Student: How does a binder grip a site where greasy side chains are interspersed with charges and with backbone groups that need hydrogen-bond partners? That is the problem on ribose 1,5-bisphosphate phosphokinase PhnN from Hyphomicrobiales, and the candidate is a 94-residue minibinder.

The target sequence is: MTGEDHILEDRPKCGGMRREGGVFVAIVGPSGAGKDTLIRRARDQFREDGRIHFVRRVITRDVDLASEDHATMTPEAFEAAEKKGAFALSWAAHGLHYGLPAEIDKRIAEGQVVVANVSRRVLPDIEARYPHALVVEVTASVDVLAERLSQRGRETREAIAARLARNVPVALEACEVVKIDNSGPVENAAGMLVRLLTDRLNWREAAASLRKD

The starting binder is: MRKIKFRLIAPIPDYNMKEGKPVVEPIYHIRFTDEKFLEYLAKKLGKNPEELGDRVEAFVNPASGKVQVFIPKLDISAEITLEEYKEILEKVLR

Predicted starting complex, target first:
């Protein structure tokens, strides 16, 4: 007999479909890994490409500190918007609330690739909501994470240690997962992300041309 | 020889740099449900077997010689060496 246990095997839920539809590219990883910088670099590269959309997250703030990478709302405005269905997905982390605009559902239904920085905690919701998902886990060495986090000046040594102890890998079986190491110069990891997205866009064009009715 | 209860979930492409060049190397995501494997792993980690629950997720990285082990019940990870991982497997297979 083999060493395998087949009692509870499940089929992939979001992989293996050959239907038309967009792809949700979830960028996850620990704080200090440089996810927003990588996404910004990739967005600049794909700025004029209508096949791909980089989601501008909505984040709660007491004061509007919006940037090109995200929008802000007060907590009260966020709650009201959430009740009105303004977000396709929302979550809470680090005392803040995050939302992805509901328009991304239409973009994915139209066949676009959608890229978003998200908490790993919403990955099950992404799997349930979208037919195709790619999870890109951005990592960095413990030394690099600790240095980047300490330079921000907002966290105690205890808070940094807690973040590093919760550096939990993505453990999904239903979606494709890839990892990108951002321990070195950001240009290297950004190039890897751009290559990955380019390959995904080219693959989807080839698959669409095969008429999968 | 005893059989180990496990499932290979996926190879995971790991994009990184070696000697200034981009490389892609596999990390193997393996789910272990074997009671003896969980017992020996718990001992290696200084934990009671009950803390590990009914499964762990191992991420075996041959290139780095390291194995990251995620314990879903505790929502934490730990690291052991590939040598320690093989040692556990040998003990379980007895």
């Amino acid at each position: 007999m083999t060493g395998e246990d087949h009692i509870l095997e499940d089929r992939p839920k979001c992989g293996g479909m050959r239907r038309e539809g967009g792809v949700f590219v979830a960028i996850v990883g620990p704080s200090g890994a440089g996810k927003d910088t990588l996404i910004r670099r990739a967005r600049d590269q794909f700025r004029e490409d209508g096949r791909i959309h980089f989601v501008r997250r909505v984040i709660t703030r007491d004061v509007d500190l919006a940037s090109e990478d995200h929008a802000t709302m007060t907590p009260e405005a966020f709650e009201a918007a959430e009740k009105k269905g303004a977000f396709a997905l929302s979550w809470a982390a680090h005392g803040l609330h995050y939302g992805l605009p509901a328009e991304i559902d239409k973009r994915i239904a139209e066949g676009q690739v959608v890229v978003a920085n998200v908490s790993r905690r919403v990955l099950p919701d992404i799997e349930a909501r979208y037919p195709h998902a790619l999870v890109v886990e951005v990592t960095a060495s413990v030394d690099v994470l600790a240095e980047r986090l300490s330079q921000r000046g907002r966290e105690t040594r205890e808070a940094i240690a807690a973040r590093l102890a919760r550096n939990v890998p993505v453990a999904l079986e239903a979606c494709e997962v890839v990892k990108i190491d951002n321990s070195g110069p950001v240009e290297n990891a950004a190039g890897m992300l751009v290559r990955l997205l380019t390959d995904r866009l080219n693959w989807r064009e080839a698959a669409a041309s095969l008429r999968k009715d | 020889m005893r059989k180990i209860k496990f499932r290979l979930i996926a190879p995971i492409p790991d994009y990184n740099m070696k000697e200034g060049k981009p490389v892609v190397e596999p990390i193997y995501h393996i789910r272990f449900t074997d009671e003896k494997f969980l017992e020996y792993l718990a001992k290696k980690l200084g934990k009671n077997p009950e803390e590990l629950g009914d499964r762990v997720e191992a991420f075996v990285n041959p290139a780095s010689g390291k194995v990251q082990v995620f314990i879903p019940k505790l929502d934490i990870s730990a690291e052991i060496t590939l040598e320690e991982y093989k040692e556990i497997l040998e003990k379980v297979l007895r």

Tutor: All structures and effects on binding here are computed, not measured. The binder's first strand pairs with a target strand through the backbone of target Lys179 and Asp181. Other binder strands cover the target loop from Asn167 to Ala171, while binder Arg7 and Arg31 form salt bridges with target Glu173. Each mutant is compared with the best design so far, which we call the template.

Student: In the binder's first strand, Tyr15 makes backbone hydrogen bonds to target Lys179 and Asp181, and lies against Val178, Lys179, Ile180 and Met192. What does Tyr15→Leu do?

Tutor: It is predicted to weaken binding. The mutant has no reliable placement on the target, so its contacts are unknown. Leucine is hydrophobic too, but may lack the reach and flat face to cover this patch.

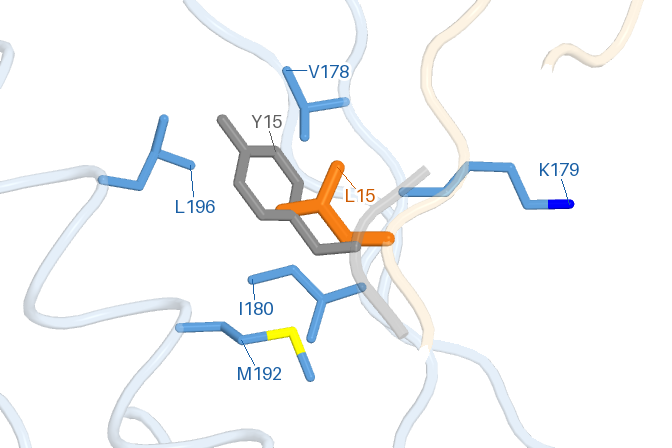
Tyr15→Leu is shown with the old side chain in gray, the new one in orange, and target Val178, Lys179, Ile180 and Met192 in blue. Only one of the repeated predictions is pictured each time, with dashes for its possible hydrogen bonds; only those that persist from model to model count as bonds in the text.

Student: Binder His29, in the second strand, rests on target Ala171. How does His29→Asn fare?

Tutor: This substitution is predicted to be very harmful, and the bound arrangement becomes uncertain. Perhaps the smaller amide cannot replace the ring's packing against the loop.

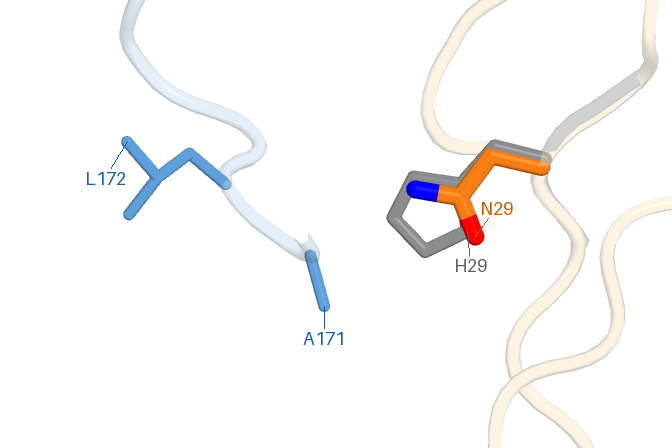
His29→Asn appears with target Ala171 and Leu172.

Student: What about Pro13→Ile? That first-strand proline touches target Val178 and shares a backbone hydrogen bond with Lys179.

Tutor: Binding is predicted to weaken sharply, with no dependable model of the complex. Proline restricts the backbone, and may hold this stretch in a shape suited to strand pairing.

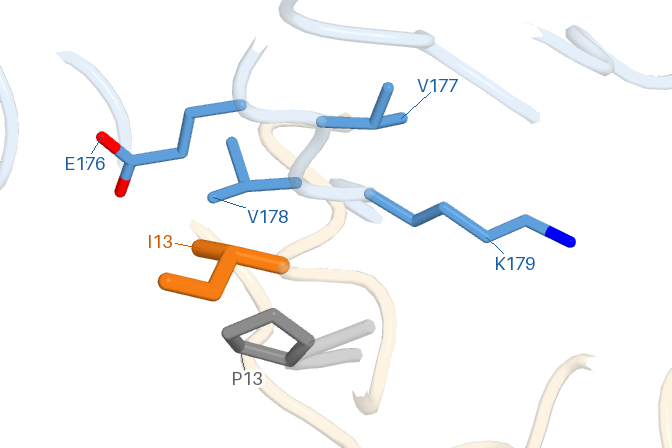
Pro13→Ile is drawn with the target stretch from Glu176 to Lys179.

Student: Back at binder Tyr15, over target Val178, Ile180 and Met192, what happens with Tyr15→Glu?

Tutor: It is predicted to weaken binding greatly, and again the binder's position is unresolved. Burying a carboxylate on a hydrophobic patch is probably costly. Taken with leucine, this suggests that both size and nonpolar surface matter here.

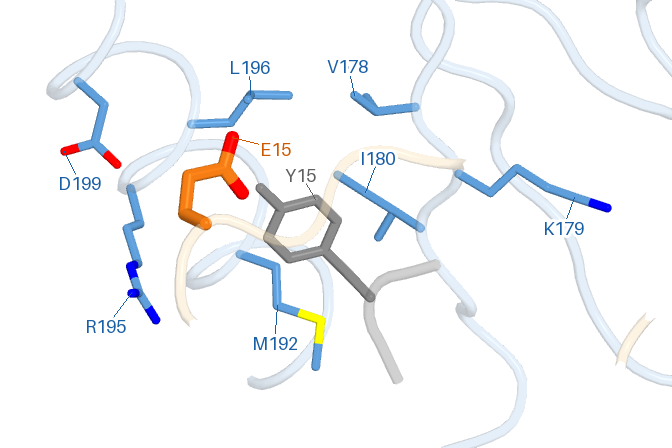
Tyr15→Glu is shown with target residues including Val178, Ile180, Met192 and Arg195.

Student: Binder Lys5 sits in a loop without lasting target contact. What is the effect of Lys5→Arg?

Tutor: Although it keeps the charge, it is predicted to be harmful. No trustworthy complex emerges, and the contacts do not explain why.

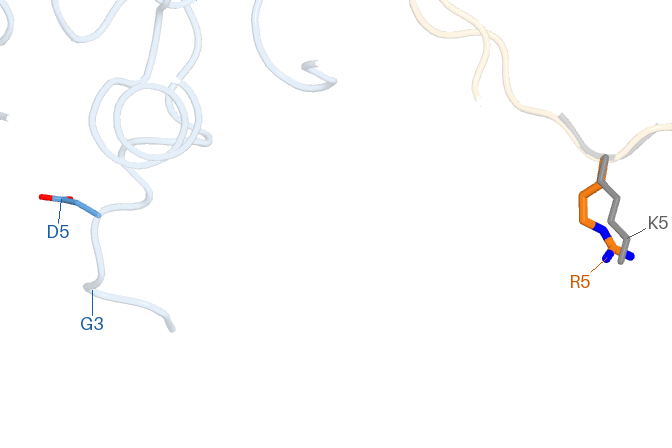
Lys5→Arg appears with target Gly3 and Asp5.

Student: Phe6, in the binder's first strand, only grazes target Glu4. And Phe6→Ile?

Tutor: That is predicted to weaken binding severely, leaving the docking uncertain. So faint a contact hardly accounts for it. The ring might support the binder's own fold, but that is a guess.

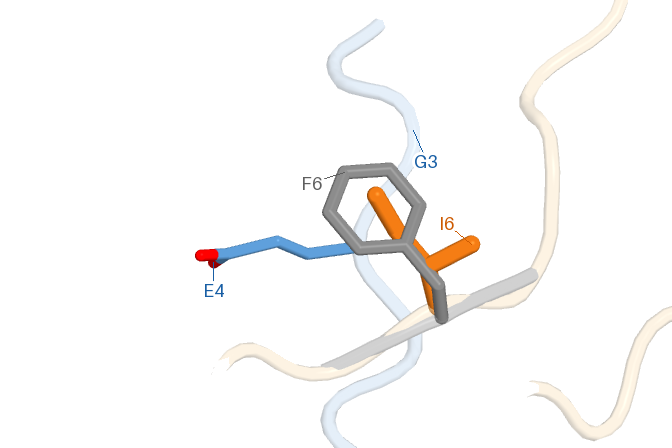
Phe6→Ile is drawn with target Gly3 and Glu4.

Student: Thr33→Arg changes a binder loop residue with no consistent partner on the target. How does it turn out?

Tutor: It is predicted to be strongly harmful. The mutant cannot be placed with confidence, and threonine has no lost contact to blame.

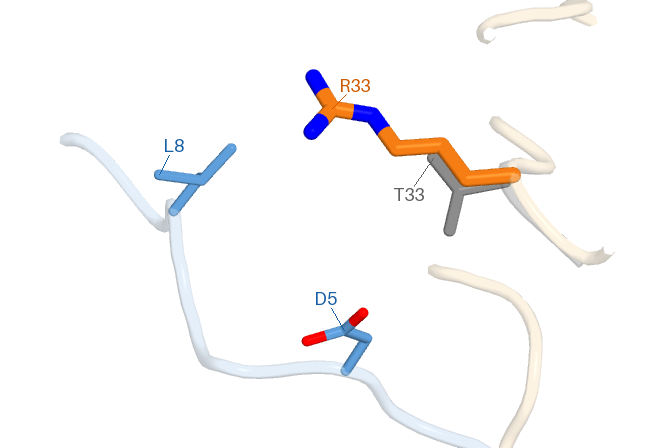
Thr33→Arg is shown with target Asp5 and Leu8.

Student: Binder Lys3, also in a loop, brushes target Gly3. What comes of Lys3→Arg?

Tutor: Binding is predicted to weaken a great deal, with no clear bound position. The contacts leave this unexplained. The starting design is still the template.

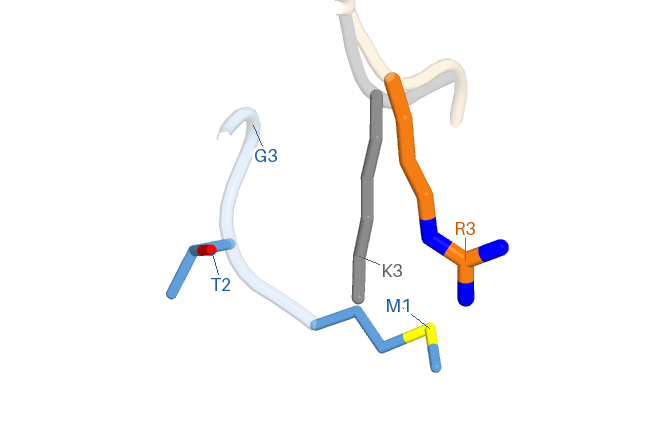
Lys3→Arg appears with target Met1, Thr2 and Gly3.

Student: Ala10, in the binder's first strand, makes no lasting contact with the target. What does Ala10→Arg do?

Tutor: It is predicted to strengthen binding, and this mutant becomes the template. Arg10 hydrogen-bonds to the backbone of target Leu172, Glu173 and Cys175, and leans on Val177. Arginine is long and ends in a fan of hydrogen-bond donors, so it probably reaches loop carbonyls that alanine's methyl group cannot engage.

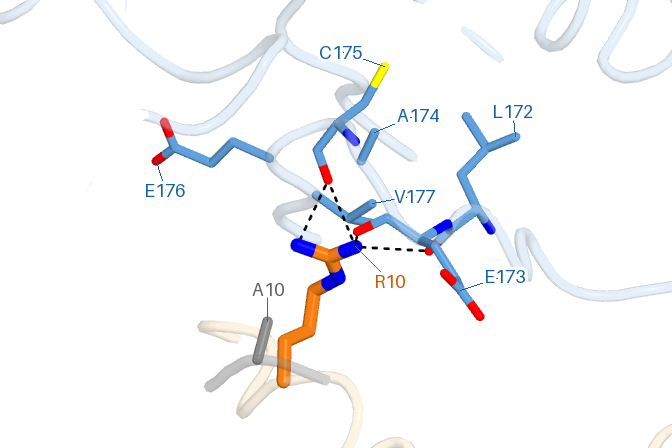
Ala10→Arg is drawn with the target stretch from Leu172 to Val177.

Student: Val23, in the binder's second strand, has no regular target contact either. How about Val23→Ala?

Tutor: Against the new template, it is predicted to be very harmful, and the binder's placement becomes doubtful. Interface contacts offer no reason. Valine favors strands more than alanine does, so the binder's sheet may suffer.

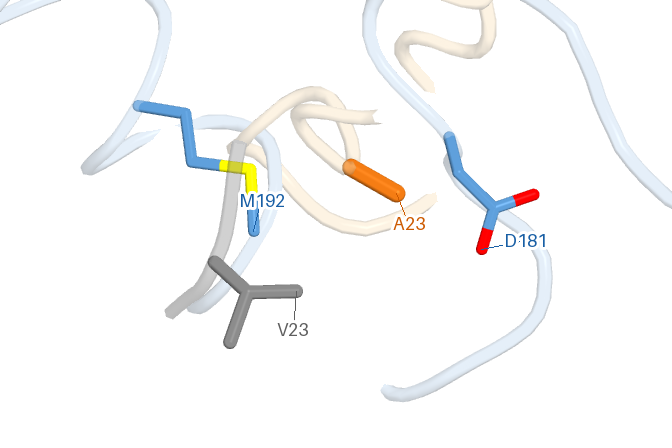
Val23→Ala is shown with target Asp181 and Met192.

Student: Binder Asn16 lies in the first strand, against target Asp181. What follows from Asn16→His?

Tutor: The substitution is predicted to be helpful, so it joins Arg10 in the template. His16 also lies against Asp181, while binder Asp14 loses its packing on target Lys179. The ring may offer Asp181 a broader polar surface, though the contacts alone do not establish the cause.

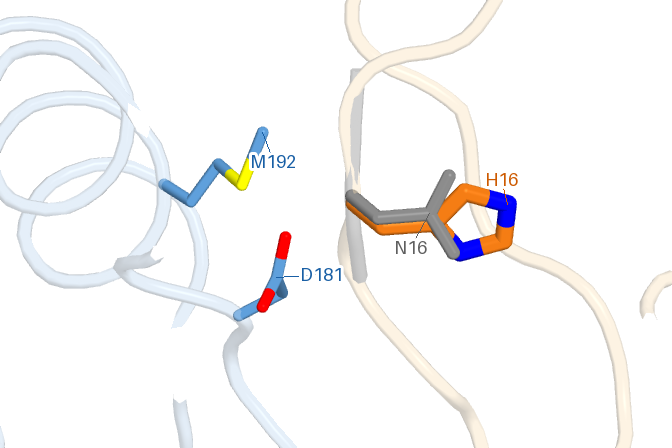
Asn16→His appears with target Asp181 and Met192.

Student: So binder Asp14, on the same strand, now just skims target Lys179. What happens with Asp14→Trp?

Tutor: Binding is predicted to strengthen, and Trp14 is carried forward. It rests against target Lys179 and Asp181. An indole can cover the hydrocarbon part of a lysine, and removing a negative charge near Asp181 may also help.

Contacts shift elsewhere too. Binder Pro22 now meets target Met192, and binder Ser77 meets target Val168. Binder Arg10, Tyr15 and Met17 lose their packing on target Val177, Lys179 and Met192, respectively. The benefit may therefore include a resettling of the interface.

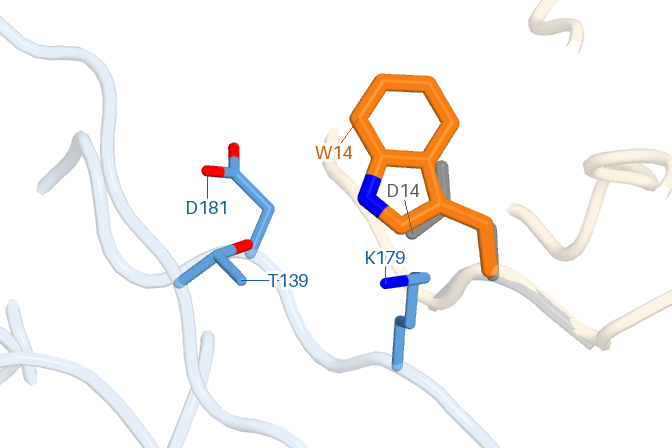
Asp14→Trp is drawn with target Thr139, Lys179 and Asp181.

Student: Phe59, in the binder's third strand, covers target Pro169 and Ala171. How does Phe59→Ser compare?

Tutor: It is predicted to weaken binding, so the template keeps phenylalanine. Serine scarcely reaches Pro169 and misses Ala171. A small polar side chain probably leaves this nonpolar part of the loop uncovered.

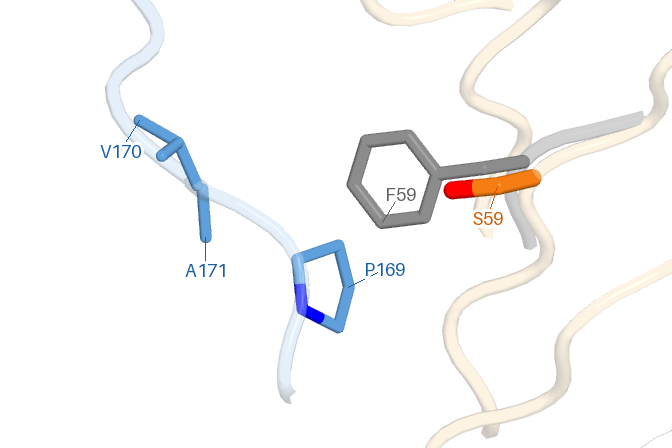
Phe59→Ser is shown with target Pro169, Val170 and Ala171.

Student: Binder Phe70, in the fourth strand, touches target Val168, Pro169 and Ala171. What about Phe70→Leu?

Tutor: It is predicted to be harmless, with no clear gain, and the template stays as it is. Leucine keeps Val168 and Pro169 but loses Ala171. It seems to preserve enough hydrophobic packing without a ring.

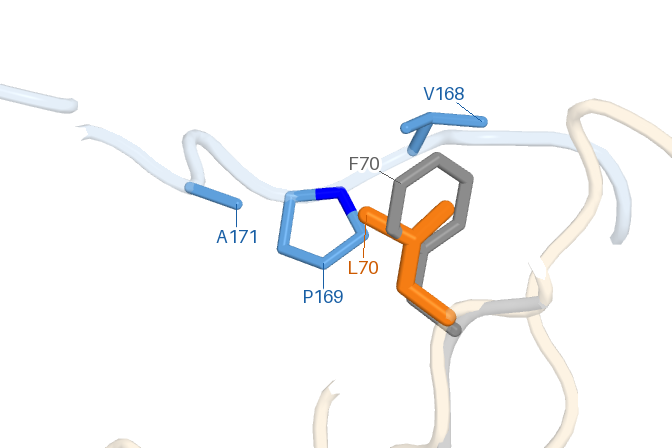
Phe70→Leu appears with target Val168, Pro169 and Ala171.

Student: Ser77, in the binder's fifth strand, hydrogen-bonds to the backbone of target Asn167 and touches Val168. What does Ser77→Ala do?

Tutor: Predicted binding is about unchanged, and serine stays. Alanine keeps the Val168 contact but gives up the hydrogen bond. That bond may add little, perhaps because water can satisfy the same backbone group.

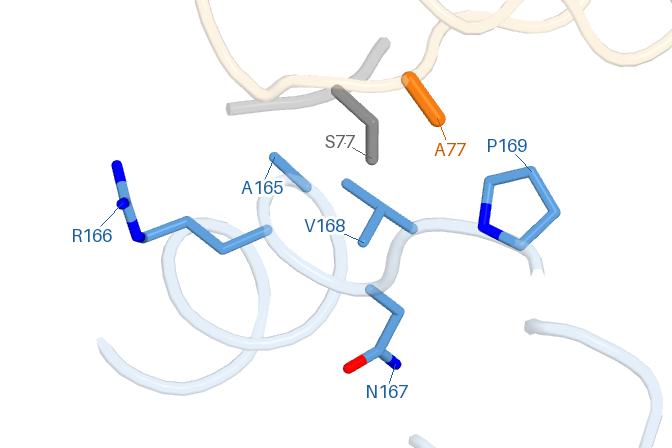
Ser77→Ala is drawn with the target stretch from Ala165 to Pro169.

Student: Which design comes out best overall?

Tutor: The one carrying Ala10→Arg, Asn16→His and Asp14→Trp. Together they are predicted to strengthen binding greatly over the start, and the interface is modelled with confidence.

Its sequence is: MRKIKFRLIRPIPWYHMKEGKPVVEPIYHIRFTDEKFLEYLAKKLGKNPEELGDRVEAFVNPASGKVQVFIPKLDISAEITLEEYKEILEKVLR

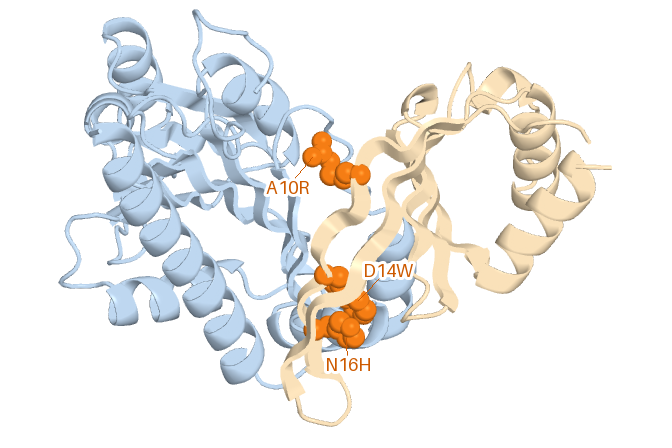
The whole final complex shows the target in pale blue and the binder in pale orange, with side chains that differ from the start as orange spheres.

Student: What does this target want from a binder, then?

Tutor: The predictions favor a binder strand paired with the backbone of target Lys179 and Asp181. Along that strand, they favor proline at 13, a large aromatic at 14 over Lys179 and Asp181, tyrosine at 15 over Val178, Ile180 and Met192, and histidine at 16 beside Asp181. Binder position 10 suits a long hydrogen-bond donor, with arginine reaching the backbone of target Glu173 and Cys175 in the final model. Binder Ile12 also packs along the target strand, and salt bridges join binder Arg7 and Arg31 to target Glu173 and binder Asp75 to target Arg120, though no mutant tests these.

Over the target loop from Val168 to Ala171, the predictions favor keeping the rings of binder His29 and Phe59. Binder position 70 accepts either phenylalanine or leucine, and 77 either serine or alanine.

They argue against leucine or an acid at 15, isoleucine at 13, and smaller polar residues at 29 and 59. They also favor leaving binder Lys3, Lys5, Phe6, Val23 and Thr33 alone, since the substitution tried at each is predicted to be harmful despite little or no contact with the target.